# Side chains at the interface: a minibinder for a bacterial DUF2442 protein

Our target is a bacterial DUF2442 domain-containing protein, possibly a single domain of it. The site combines helices and loops, and offers a mix of aromatic, basic and acidic side chains.

Here is the target: MAKATYLNDFKVHIFFNDGVEKTVDLKNYIKSKKHPFFQSLKNIDEFKKFKIHKTLIWQTGADIAPEFLHDDL

And here is our starting design, a 74-residue minibinder: GPPRWYRIRLYYIDDNRIAAEVDGRWYLFDKKTKELREVSASEAAELLKNVKDPPTTFTRPNGNLEELKAILAQ

A binder strand, residues 56 to 60, runs alongside target Gly61 and Asp63 and past the rings of target His35, Phe37 and Phe38. Another strand presents arginines to target Asp63 and Glu67.

All the structures and binding outcomes we discuss are computed, not measured. We compare each mutant with the current lead, which at first is the starting design.

## 1. L10R/R60P

We begin with L10R/R60P, which is predicted to bind worse. Binder Leu10 only grazes target His35, and binder Arg60 brushes target Thr60 and Gly61, yet the mutant cannot be placed reliably on the target. Such light contacts explain little. Proline may distort the interface strand, but we cannot separate the two edits.

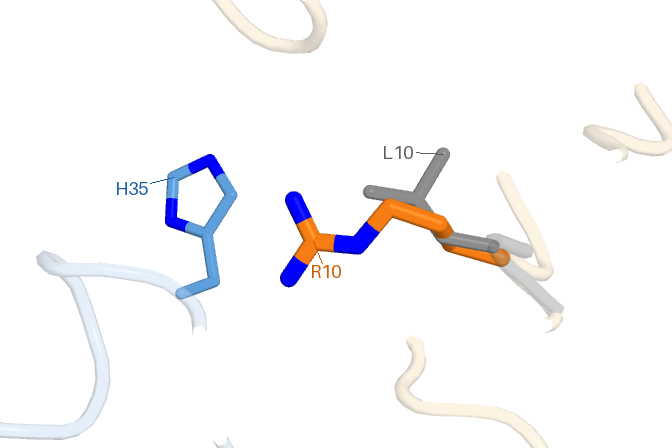
L10R is overlaid on the earlier pose near target His35, with the old side chain gray, the new one orange and target residues blue. Dashes in these pictures mark polar contacts in a single prediction; the text follows the consensus of the predictions, so the two can differ.

## 2. F58Y

With F58Y, predicted affinity is lower. Binder Phe58 nestles among target His35, Phe37, Phe38 and Gly61, while the tyrosine version finds no convincing position. Tyrosine adds just a hydroxyl, so this aromatic pocket may lack either the room or a partner for a polar group.

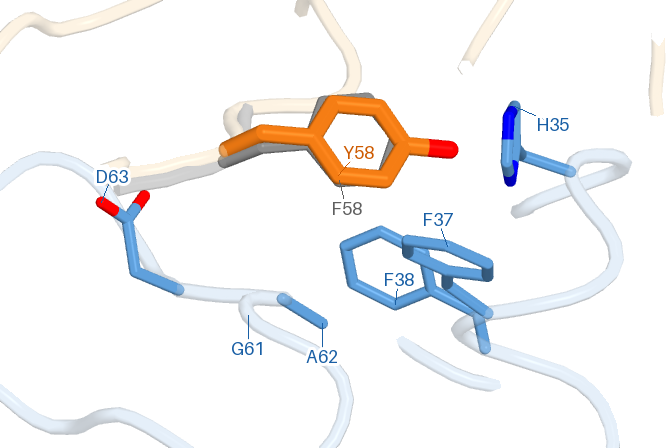
F58Y is overlaid on the earlier pose among target His35, Phe37, Phe38 and Gly61.

## 3. T57W

The T57W mutant is predicted to bind worse. Binder Thr57 pairs backbone to backbone with target Asp63, and also hydrogen bonds to that residue's backbone and side chain. The mutant's placement is uncertain, but tryptophan plausibly upsets this network by removing the hydroxyl and adding bulk.

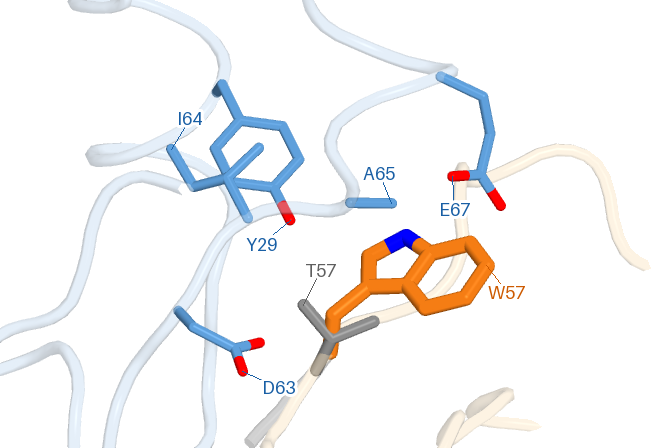
T57W appears with target Tyr29, Asp63, Ala65 and Glu67.

## 4. R7Y

Next comes R7Y, and predicted affinity is lower. Arg7, on the binder's first strand, forms a salt bridge with target Asp63. Tyrosine has no positive charge to offer, which may be why no dependable complex emerges.

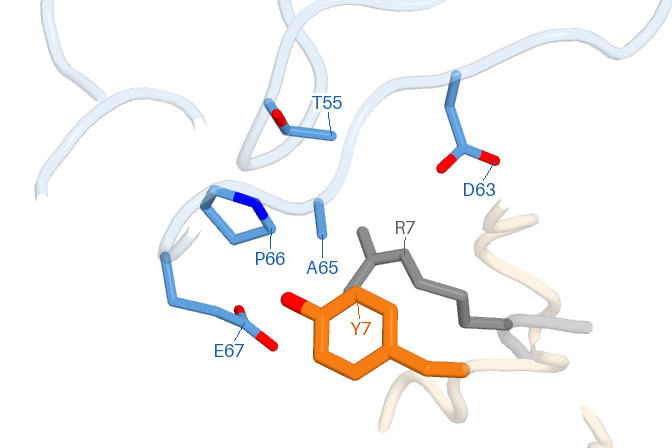
R7Y is shown beside target Asp63, Ala65, Pro66 and Glu67.

## 5. T57Y

T57Y gives a mutant that is predicted to bind worse. The hydrogen bonds from binder Thr57 to target Asp63 give way to an unresolved binding mode. Tyrosine has a hydroxyl too, but holds it much farther from the backbone. Together with tryptophan, it suggests that this position suits a short polar side chain.

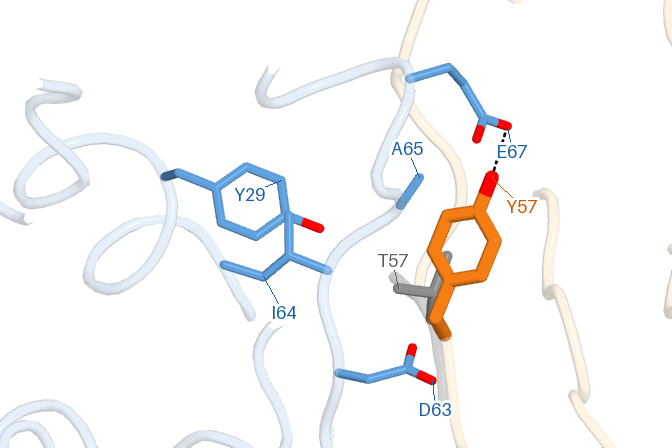
T57Y is drawn with target Tyr29, Asp63, Ile64 and Ala65.

## 6. F58S

Predicted affinity is lower for F58S. Serine is too small to replace the ring of binder Phe58 against target His35, Phe37 and Phe38, and the mutant has no well-defined position on the target. The likely cost is lost aromatic packing.

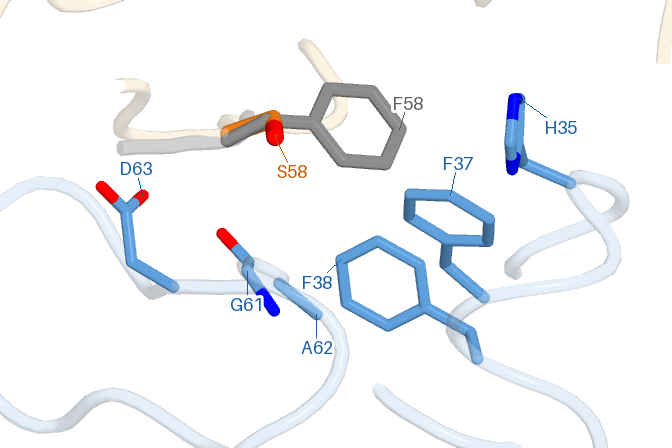
F58S is superimposed on the earlier pose, facing target His35, Phe37 and Phe38.

## 7. R7F/T59N

The pair R7F/T59N is predicted to bind worse. In the current lead, both binder residues engage target Asp63, Arg7 by a salt bridge and Thr59 by hydrogen bonds. Thr59 also rests against target Ile57 and pairs with the backbone of target Gly61. We have no trustworthy geometry for the mutant, and either edit could weaken the hold on this loop.

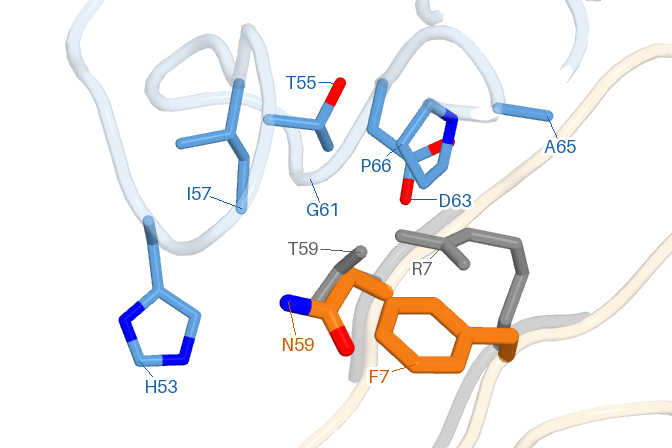
R7F/T59N is laid over the earlier pose near target Ile57, Gly61 and Asp63.

## 8. Y12N/Q74G

For Y12N/Q74G, predicted affinity comes out lower, so the starting design remains the current lead. Binder Tyr12 lies against target Lys34, and the binder's final residue, Gln74, covers target His35, Pro36 and Phe37. The mutant's own contacts cannot be assigned. Both edits shrink a side chain and may give up packing, though their separate effects are unknown.

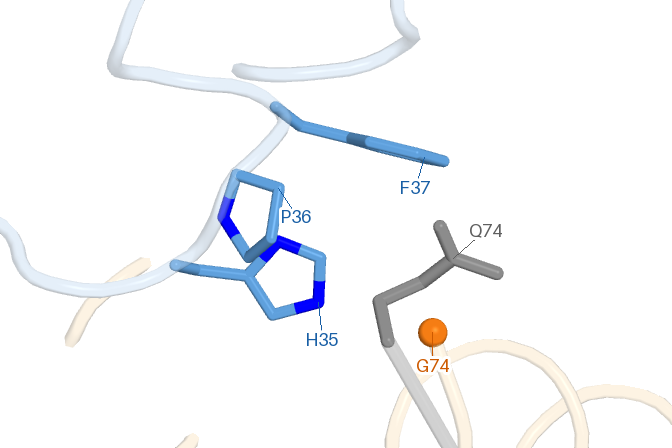
Q74G is overlaid on the earlier pose beside target His35, Pro36 and Phe37.

## 9. W5E

The W5E mutant is predicted to bind far better, and it becomes the current lead. Trp5, in a binder loop, simply leans on target His53. Glu5 keeps that contact, adds a hydrogen bond to the histidine, and forms a salt bridge with target Lys54. This edge of the site appears to reward complementary charge and hydrogen bonding more than a broad aromatic surface.

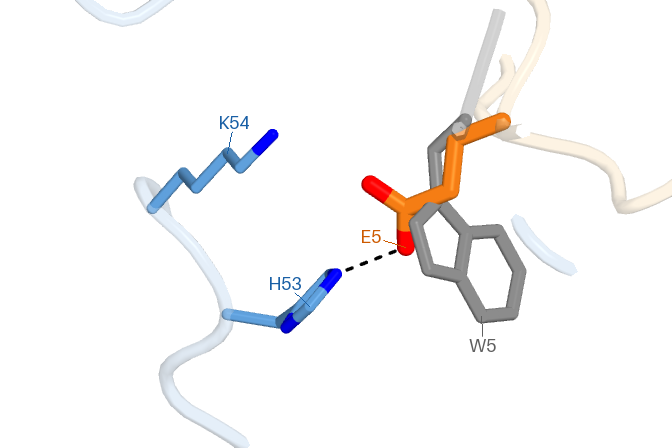
W5E is shown with target His53 and Lys54.

## 10. R60L

Adding R60L to W5E lowers predicted affinity. In the current lead, binder Arg60 hydrogen bonds to the backbone of target Thr60. Leucine's side chain cannot donate such a bond, and it only skims target Thr60 and Gly61. It seems to surrender a polar contact for very little packing.

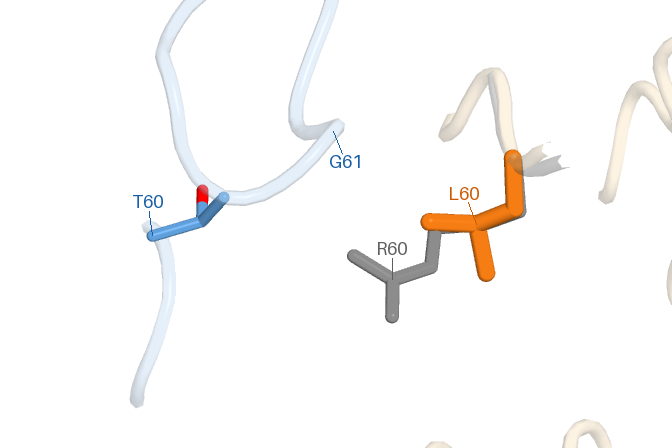
R60L appears next to target Thr60 and Gly61.

## 11. R7I

With R7I, the design is predicted to bind worse. Binder Ile7 settles against target Ala65 and Glu67, but the salt bridge to target Asp63 is gone. Elsewhere, binder Glu5 loses target His53, and binder Thr57 trades its backbone pairing with Asp63 for hydrogen bonds to target Tyr29 and Ala65. The new contacts apparently do not compensate. As with the aromatic replacements, the missing positive charge is a likely cause.

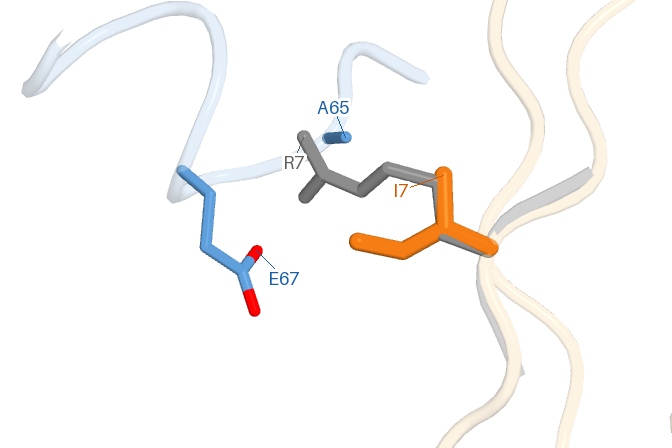
R7I is shown near target Ala65 and Glu67, with the old binder laid onto the new pose.

## 12. T56E

Predicted affinity is higher with T56E, so the current lead becomes W5E/T56E. Binder Thr56 hydrogen bonds to target Lys33 and sits against Lys33 and Phe38. Glu56 keeps the packing, extends it to target Lys34, and hydrogen bonds instead to the backbone of target Lys34 and His35. Backbone amides are good partners for a carboxylate. That presumably outweighs what binder Pro54 and Pro55 lose: their backbone bonds to target Lys33, and Pro54's contact with target Phe68.

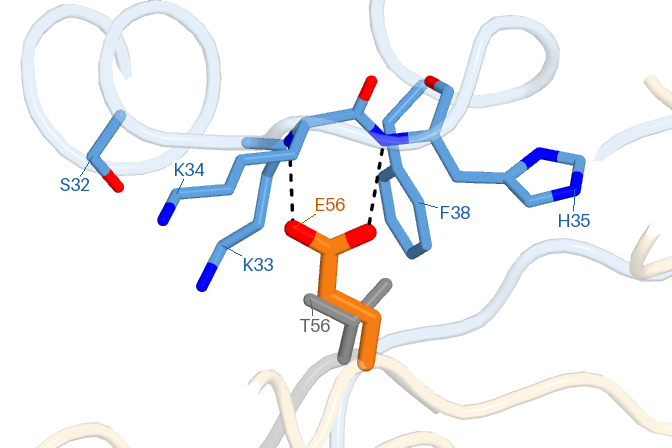
T56E is drawn among target Lys33, Lys34, His35 and Phe38.

## 13. F58S

On this background, F58S is predicted to bind far worse. Binder Phe58 here touches target His35, Phe37, Phe38, Gly61 and Ala62, and with serine no clear binding mode remains. The acidic residues at binder positions 5 and 56 seem unable to make up for an emptied aromatic pocket.

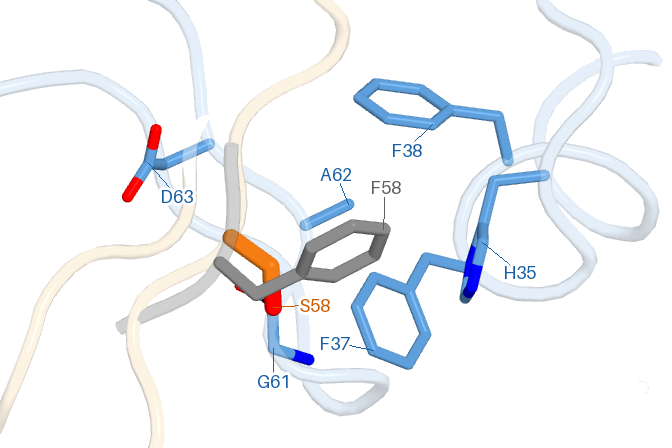
F58S appears with target His35, Phe37, Phe38, Gly61 and Ala62.

## 14. L47A/R60A

The double mutant L47A/R60A has lower predicted affinity. Binder position 47, in the first helix, makes no lasting target contact as either leucine or alanine. At binder position 60, alanine loses arginine's hydrogen bond to the backbone of target Thr60. That echoes R60L, although trimming Leu47 could also affect the binder's own fold.

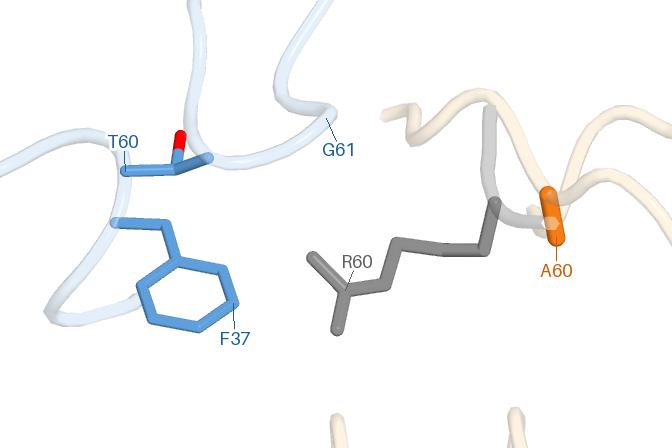
R60A is shown near target Phe37, Thr60 and Gly61.

## 15. N16D/E56D

N16D/E56D is predicted to bind better, and both edits pass into the current lead. Binder Asp56 keeps glutamate's hydrogen bonds to the backbone of target Lys34 and His35, shifts its packing from Lys34 to His35, and adds a salt bridge with target Lys33. Binder position 16, in a loop, has no persistent target contact before or after.

Other binder residues adjust. Arg7 meets target Ala65, Arg9 regains a salt bridge with target Glu67, and Tyr12 bonds to the backbone of target His35. Meanwhile Phe58 loses touch with target Gly61 and Ala62, and Thr59 with target Ile57. The shorter acid may fit this loop more closely, but no mutant isolates it from N16D.

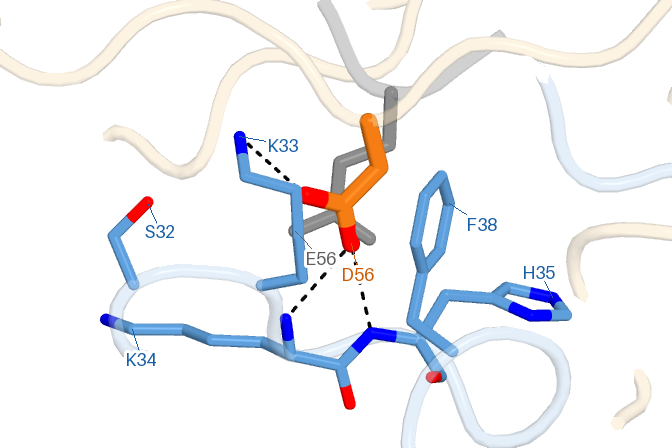
E56D is drawn with target Lys33, Lys34, His35 and Phe38.

## 16. D56I/F58H

With D56I/F58H, predicted affinity is far lower. Isoleucine cannot reproduce binder Asp56's salt bridge to target Lys33 or its bonds to the neighboring target backbone. Histidine puts a smaller, more polar ring where binder Phe58 meets target His35, Phe37 and Phe38. The mutant cannot be positioned with any certainty, and either edit or both could be responsible.

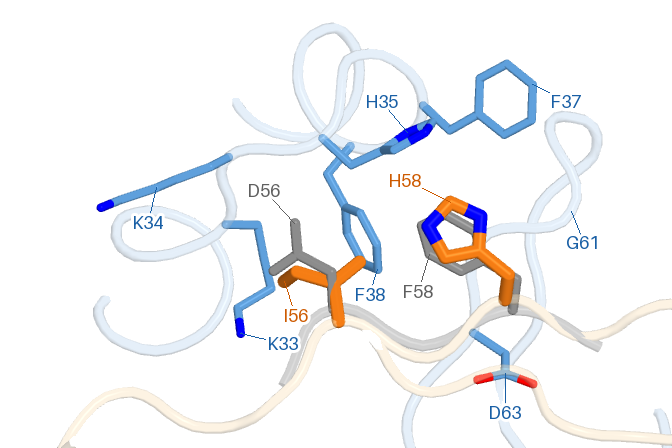
D56I/F58H is overlaid on the earlier pose among target Lys33, His35, Phe37 and Phe38.

## The overall best design

The highest-ranked design carries W5E/N16D/T56D. It is predicted to bind far better than the start, and its interface is modelled with confidence.

Here is its sequence: GPPREYRIRLYYIDDDRIAAEVDGRWYLFDKKTKELREVSASEAAELLKNVKDPPDTFTRPNGNLEELKAILAQ

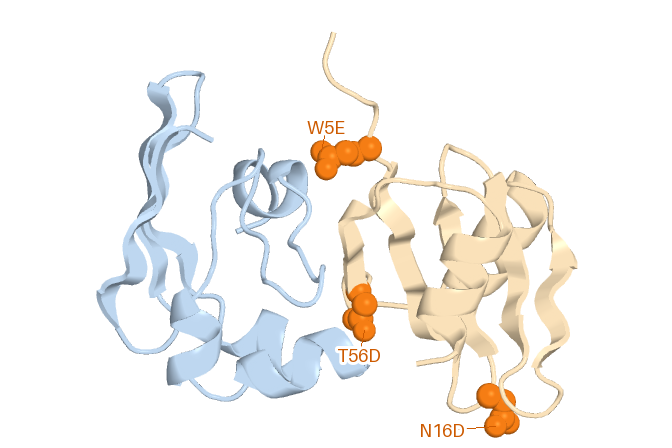
The whole final complex shows the target in pale blue and the binder in pale orange, with the W5E/N16D/T56D side chains as orange spheres.

## What this target wants from a binder

At the center, the predictions favor a binder strand that pairs with the backbone of target Gly61 and Asp63. Threonines at binder positions 57 and 59 supply short-range hydrogen bonds to Asp63, and phenylalanine between them fills the pocket formed by target His35, Phe37 and Phe38. Binder position 56 does best with an acid facing the target's Lys33 to His35 loop. Glutamate helps on its own, and aspartate does better still when accompanied by N16D.

Around that strand, they favor complementary charge: binder Glu5 beside target His53 and Lys54, and binder Arg7 against target Asp63. Binder Arg60 appears worth keeping for its bond to the target backbone. Binder Arg9 pairs with target Glu67, though no mutant tests it.

As for what to avoid in the binder, the predictions disfavor tyrosine or serine at 58, large aromatics at 57, and uncharged replacements at 7 or 60. They also argue against shrinking Tyr12 and Gln74 together. What they reward is a filled aromatic pocket, surrounded by side chains that match the target's charges and exposed backbone.